Researcher: An arginine on one of the target's helices sits amid the starting binder's side chains. The target is a bacterial dinitrogenase iron-molybdenum cofactor biosynthesis domain-containing protein.

Target sequence: MKIAIPIAGGTLCQHFGHCEQFALLDVDEAGGRVGAMSLHIPPPHEPGVLPKWLAELGVGLVIAGGMGQRAQAIFSEHGVKVVVGAQGGTPQEIAKAYLGGKLTTGPNACDH

Starting minibinder, 76 residues: SRLARERLMERLVDRYAARFGGNFKRFLRFLRRRGYRFSRSDRYWLRYEFDLFVYLERRKQQQQQQQHHHHQQQQQ

A model of the two together, with the target as the first chain:
């Protein structure tokens, strides 16, 4: 499975739609391990473009600081799960915390 | 907190965005007149939410027009 995390300057970007890059990480959910990471510059801002683009890259989950319900619905239309409320860190730290059940998330979190 | 700010901005779009016909500048001015203050990062978030609102409303209207067209397609 691939996890996508919006980044700026190597760490979590607060605004998933205005990040410099997305870090895509191959993960082994069963083993709790973070594999290869690749960096992708998102296409220019257009409503609906980002969820489609990430789905086409094989992303199954986006972990973000924040995301409104409208954006989450569009991701869901493309079969991409969303976890919100990540507080910071590198993409590898965030993915590892998620896989270990230790990621602190906000009110829209799916991981209770 | 940051998440609380983002939720507030989402609610403001829910409540007020439809009034402005896709004009973000007028929407933002309206909110400022009601006493809301926005940092530069807040304005990026608010614009993103506003643009999504406009996109989804337009898509919804197109779906309604297509449904209406289906009911009328036998009139030639």
């Amino acid at each position: 499975m691939k996890i996508a995390i919006p980044i700026a300057g190597g760490t979590l970007c607060q605004h998933f739609g205005h990040c410099e890059q997305f870090a895509l990480l191959d993960v082994d959910e069963a083993g709790g391990r973070v594999g290869a990471m690749s960096l992708h510059i998102p296409p220019p801002h257009e409503p609906g473009v980002l969820p489609k683009w990430l789905a086409e890259l094989g992303v199954g989950l986006v972990i973000a600081g924040g995301m409104g319900q409208r954006a989450q619905a569009i991701f869901s239309e493309h079969g991409v799960k969303v976890v919100v409320g990540a507080q910071g860190g590198t993409p590898q730290e965030i993915a590892k915390a998620y896989l270990g059940g230790k990621l602190t998330t906000g009110p829209n979190a799916c991981d209770h | 907190s940051r998440l609380a700010r983002e939720r507030l901005m989402e609610r403001l779009v829910d409540r007020y965005a439809a009034r402005f016909g896709g004009n973000f500048k007028r929407f933002l001015r309206f909110l400022r007149r009601r006493g809301y203050r926005f940092s530069r990062s807040d304005r990026y978030w608010l614009r993103y939410e506003f643009d999504l609102f406009v996109y989804l409303e337009r898509r919804k209207q197109q779906q309604q027009q297509q449904q209406h067209h289906h009911h009328q397609q036998q009139q030639q």

How do they meet?

Modeller: The structures and every effect on binding are computational predictions, not measurements. That arginine, target R70, forms salt bridges with binder D14 in helix 1 and E49 in helix 3, while binder L52, F53 and L56 lie against it. Helix 3 also reaches the target loops bearing H15, H18 and H45.

Researcher: Is L52W an upgrade over the starting design?

Modeller: No, it's a predicted downgrade. Binder L52 nestles against target P47, R70 and A71. Tryptophan keeps these and adds G48, P51 and I74, while binder W45 gains target G68. Wider contact doesn't help, perhaps because the indole is too bulky to sit comfortably.

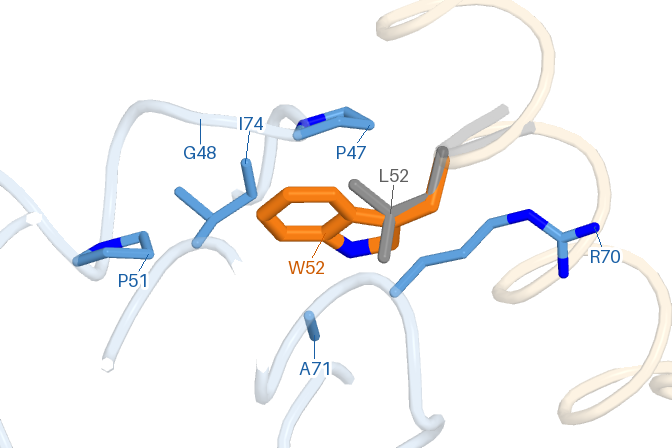
L52W is shown near target P47, R70, A71 and I74, with the old side chain gray, the new one orange and target residues blue. Each close-up shows one of several predicted models, with close polar atoms joined by dashes; a bond that most other predictions lack is treated as absent in the text.

Researcher: Does D51Y/R59K undermine what the starting design does well?

Modeller: Yes, severely, in the prediction. In helix 3, D51 grazes target P47 and R59 forms a salt bridge with target E77. The mutant has no reliable placement. Tyrosine's bulk or lysine's shorter reach could be responsible.

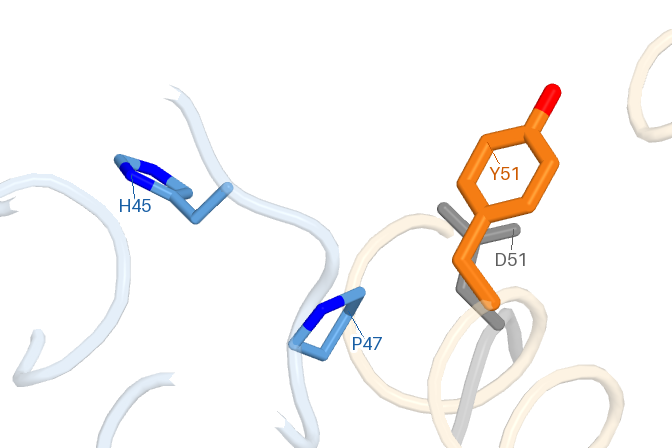
D51Y is shown with target H45 and P47.

Researcher: Is L3R expected to increase affinity?

Modeller: Yes, an increase is expected, and this mutant becomes the current lead. L3, in helix 1, only brushes target P107, and arginine finds no lasting partner, so the contacts don't explain the gain. A charged side chain may simply suit an exposed position.

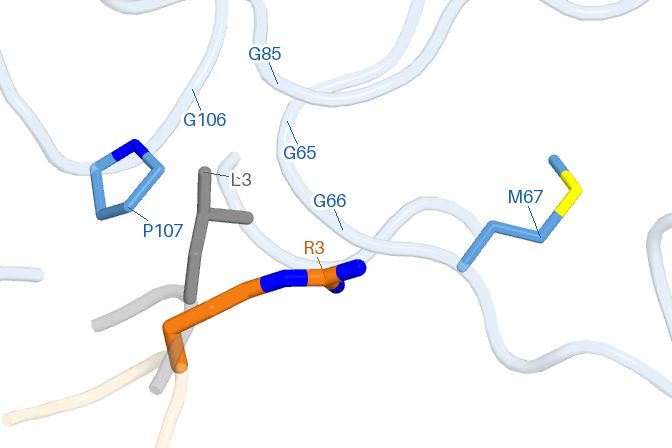
L3R is shown near target G66, M67 and P107.

Researcher: Should D51E be considered a downgrade from the current lead?

Modeller: No, it's modelled as essentially a lateral move, so D51 stays. In the current lead it hydrogen-bonds to target H45, and the longer glutamate does the same. Binder R3 also comes to rest on target N108, without evident benefit.

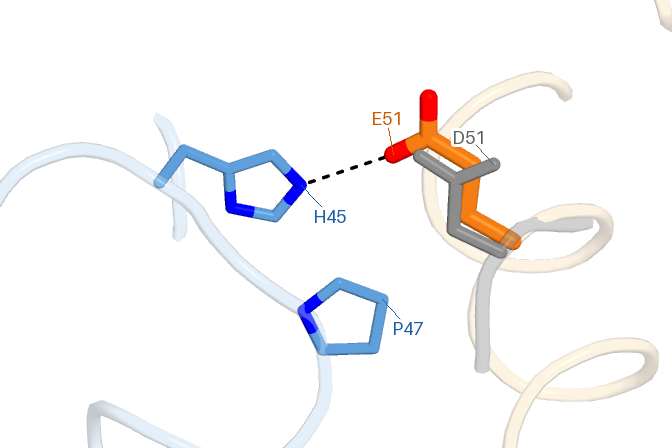
D51E is shown with target H45 and P47.

Researcher: Does E10V/E49S represent an improvement in binding?

Modeller: No, a large regression is predicted. E10, in helix 1, lies on target G68 and hydrogen-bonds to the Q69 backbone, while E49 pairs with R70. With both carboxylates gone, no dependable complex emerges. Either loss could matter.

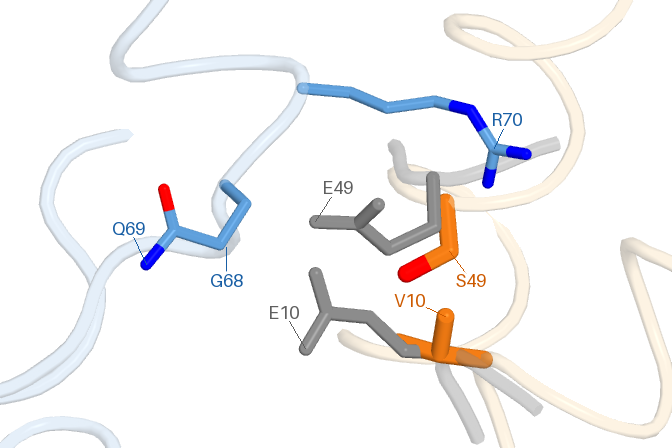
E10V/E49S is shown with target G68, Q69 and R70.

Researcher: How would you characterise the impact of E10Q on the bound state?

Modeller: The modelled bound state is destabilised. Glutamine is about glutamate's size, yet it loses the hydrogen bond to the target's Q69 backbone and only skims G68, Q69 and R70. The charge probably helps, since a carboxylate is a strong acceptor for a backbone NH.

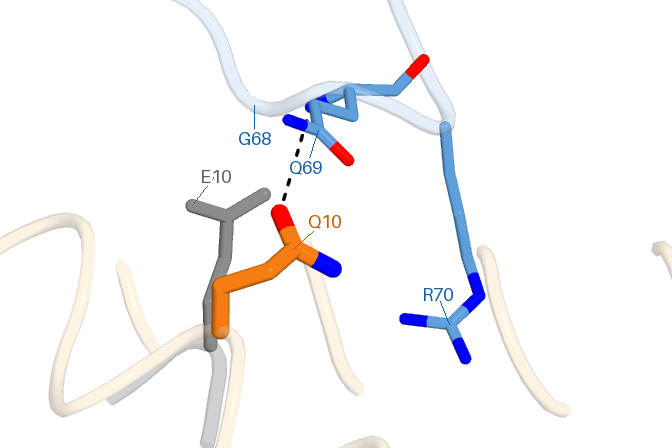
E10Q is shown with target G68, Q69 and R70.

Researcher: Is E6A/L56H an upgrade over the current lead?

Modeller: No, it's a steep predicted downgrade, with no trustworthy binding arrangement. E6, in helix 1, hardly meets target G66, whereas L56, in helix 3, covers R70 and I74. Polar histidine may fit that greasy patch poorly, but the mutations aren't separated.

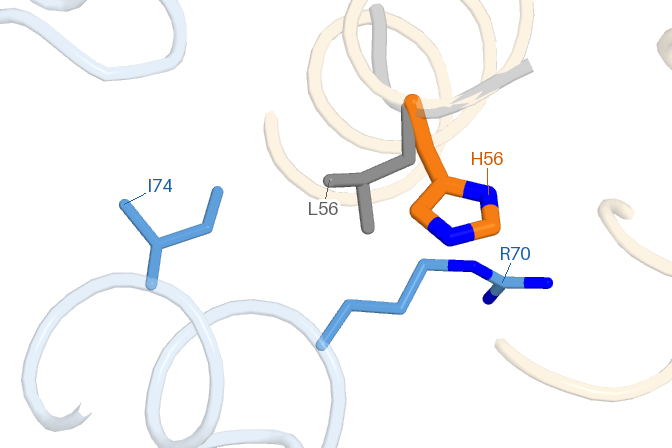
L56H is shown with target R70 and I74.

Researcher: Does S1I/R3L undermine the current lead?

Modeller: Yes, it's predicted to. S1, at the binder's tip, rests on target D111, and isoleucine loses that contact. Leucine at position 3 reaches target A109, where arginine has no regular partner. The result fits the earlier preference for arginine, though S1I may contribute.

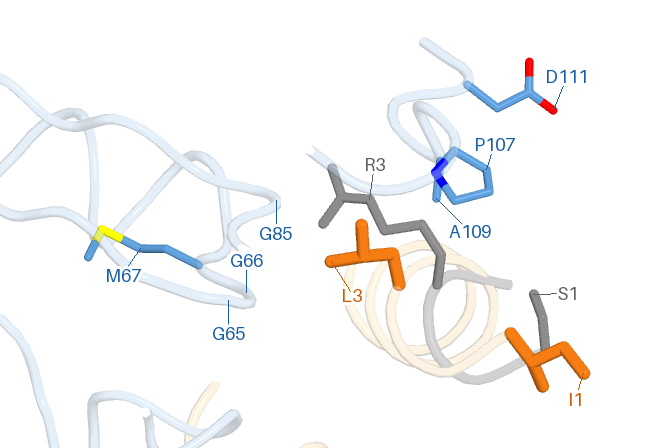
S1I/R3L is shown near target P107, A109 and D111.

Researcher: Is E49R expected to increase affinity?

Modeller: No, a large decrease is expected. The mutation replaces a salt-bridge partner of target R70 with another positive charge, and the binder has no convincing placement. Lost attraction and added repulsion are the likely causes.

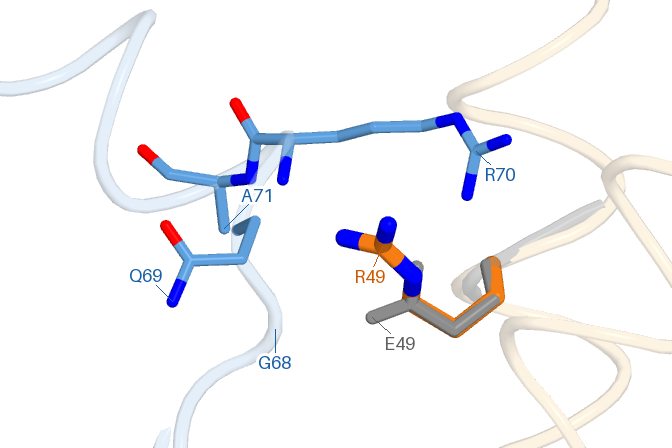
E49R is laid onto the earlier design's pose, with target G68, Q69, R70 and A71.

Researcher: Should E6T be considered a downgrade?

Modeller: Yes, a predicted downgrade. A glancing contact with target G66 gives way to an equally faint one with H15, which explains little. Threonine's branched side chain tends to suit helices less well, which might affect helix 1.

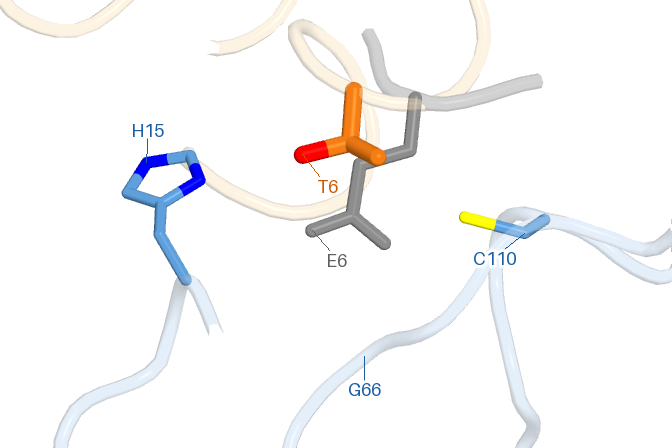
E6T is shown with target H15, G66 and C110.

Researcher: Does E10D represent an improvement?

Modeller: No, it's a computed regression. Aspartate keeps the charge but loses the bond to the target's Q69 backbone, only brushing G68, Q69 and R70. Binder V13 gains contact with R70 without compensating. Taken with E10Q, this suggests the position needs both charge and reach.

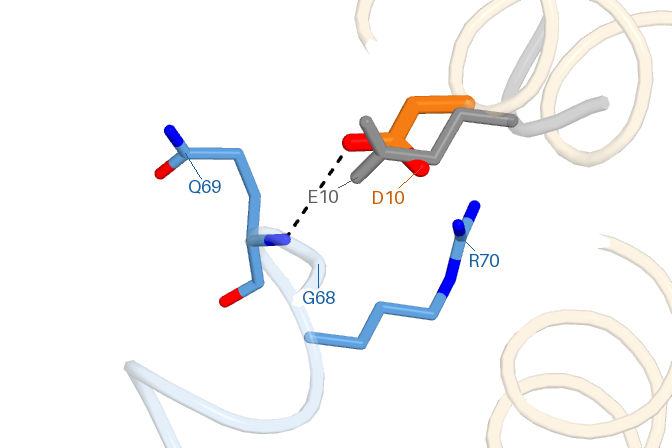
E10D is shown with target G68, Q69 and R70.

Researcher: What does R3I/E6F do to the bound state?

Modeller: It's predicted to destabilise it. Isoleucine settles on target G106, where R3 has no stable contact, and phenylalanine presses on G66, which E6 only grazes. The added contacts don't account for the decline. This end of helix 1 may prefer polar residues.

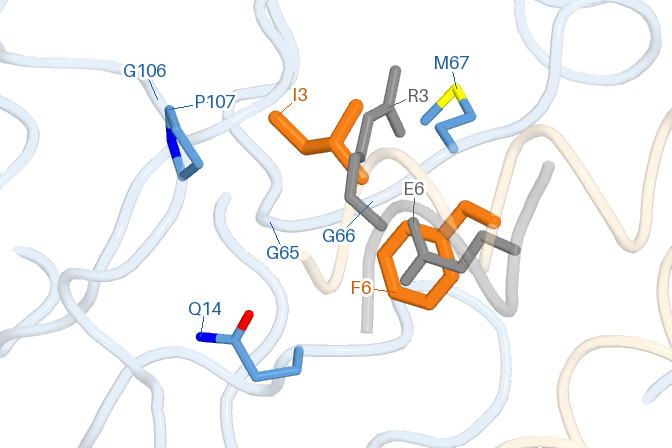
R3I/E6F is shown near target G66, G106 and P107.

Researcher: Is Y44L/E49D an upgrade over the current lead?

Modeller: Yes, it's a predicted upgrade, and both helix 3 mutations join L3R in the current lead. Leucine lies on target H18 as tyrosine does, and aspartate keeps the R70 salt bridge. Binder E10 gains a backbone hydrogen bond with R70, and V13 now leans on that arginine. The smaller side chains may let the binder sit closer, though neither can be credited alone.

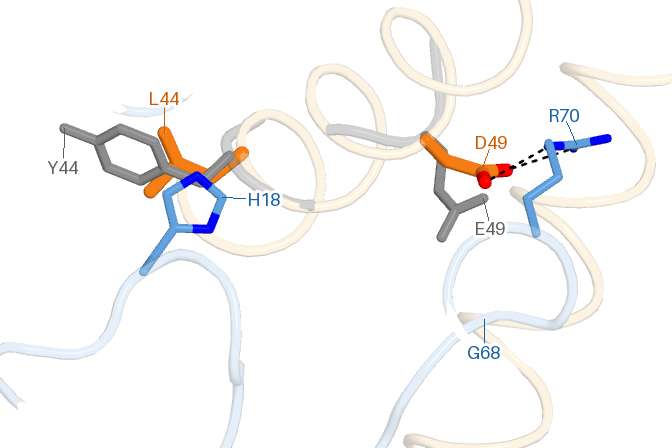
Y44L/E49D is shown with target H18, G68 and R70.

Researcher: Does V13F undermine the current lead?

Modeller: Yes, badly, according to the prediction. Phenylalanine still touches target R70 from helix 1, but binder E10 loses its hydrogen bonds with Q69 and R70, and D14 loses its salt bridge. Binder R2 pairs with target D111, while E6 comes close to that same negative charge. The ring seems to push helix 1 out of position.

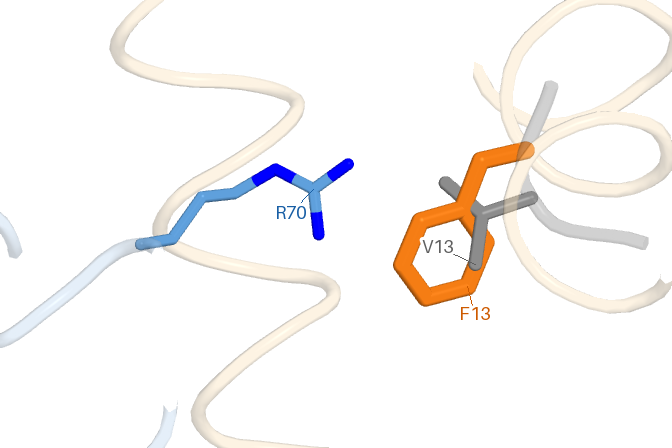
V13F is shown with target R70, the old binder laid onto the new pose.

Researcher: Is E10Q/W45S expected to increase affinity?

Modeller: No, a decrease is expected. Q10 still touches target Q69 but gives up G68 and the hydrogen bonds with Q69 and R70. In helix 3, serine scarcely reaches target H15, which W45 lies against. E10Q is unfavorable alone in the earlier lead, so serine's share is unclear.

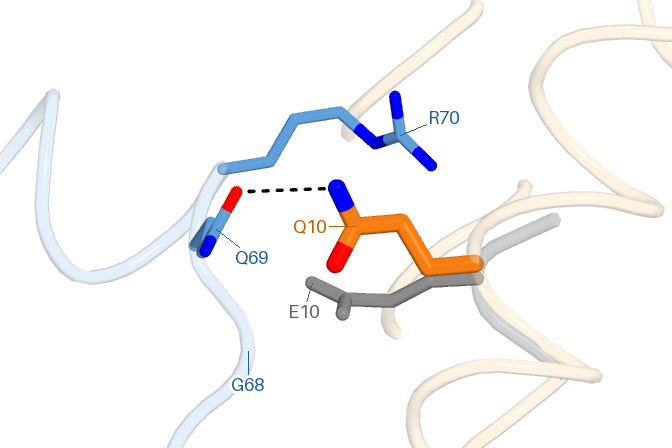
E10Q is shown with target G68, Q69 and R70.

Researcher: Should L44F/W45F be considered a downgrade?

Modeller: No, it's computed as a lateral move, and the current lead stands. F44 keeps leucine's contact with target H18, and F45 keeps tryptophan's with H15 while adding G68. Binder V13 leaves target R70 and binder Y55 leaves G48, so gains and losses may cancel.

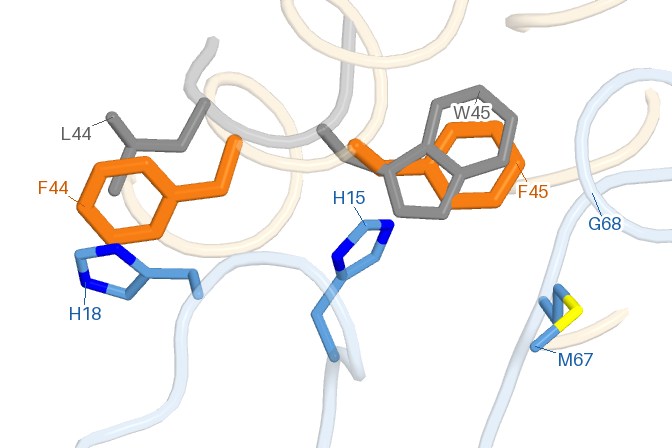
L44F/W45F is shown with target H15, H18, M67 and G68.

Researcher: Does W45F/D51E represent an improvement?

Modeller: Yes, a predicted improvement, and both mutations are kept. Position 45 shifts from target H15 to G68, and binder L44 takes up H15. E51 hydrogen-bonds to target H45, whereas D51 in the preceding lead only grazes P47. Each mutation appears in an earlier neutral mutant, so the benefit may depend on their pairing or on neighbours such as L44.

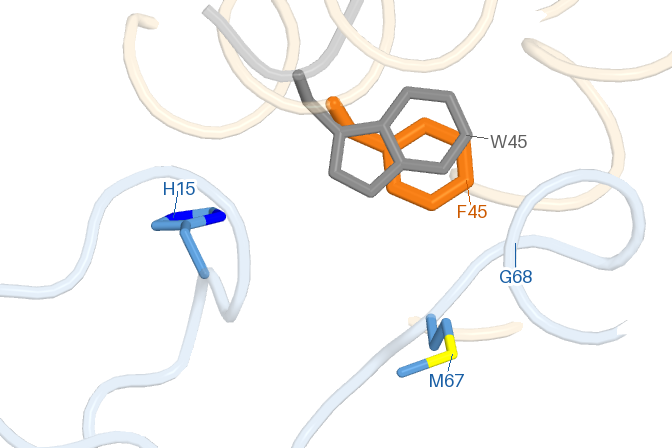
W45F is shown with target H15, M67 and G68.

Researcher: Which design is best overall?

Modeller: The one carrying L3R/Y44L/W45F/E49D/D51E. It's predicted to bind far better than the start, with a confidently modelled interface.

Final sequence: SRRARERLMERLVDRYAARFGGNFKRFLRFLRRRGYRFSRSDRLFLRYDFELFVYLERRKQQQQQQQHHHHQQQQQ

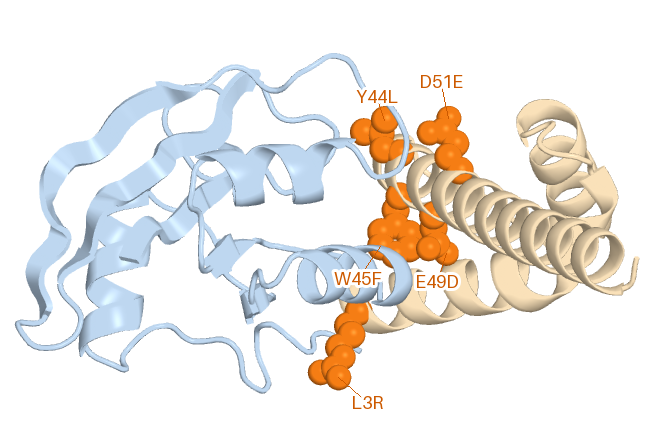
The final complex is shown with the target pale blue, the binder pale orange and the side chains that differ from the start as orange spheres.

Researcher: What does this target want from a binder?

Modeller: The predictions favor surrounding target R70 with acids at binder positions 14 and 49 and nonpolar side chains at 13, 52, 53 and 56. Position 10 favors glutamate, whose charge and length appear to suit the target's Q69 backbone.

Along the target's loops, the best model has binder L44 against H15 and H18, F45 on G68, Y48 against F16 and H45, and E51 hydrogen-bonded to H45. Binder Y55 covers target P47 and I74, and binder R59 pairs with E77. Near the binder's tip, arginine is favored over leucine at position 3.

The predictions argue against a positive charge at 49, a shorter or uncharged residue at 10, threonine at 6, and large rings at 13 or 52. Extra contact alone is a poor guide, especially when it disturbs the polar bonds around target Q69 and R70.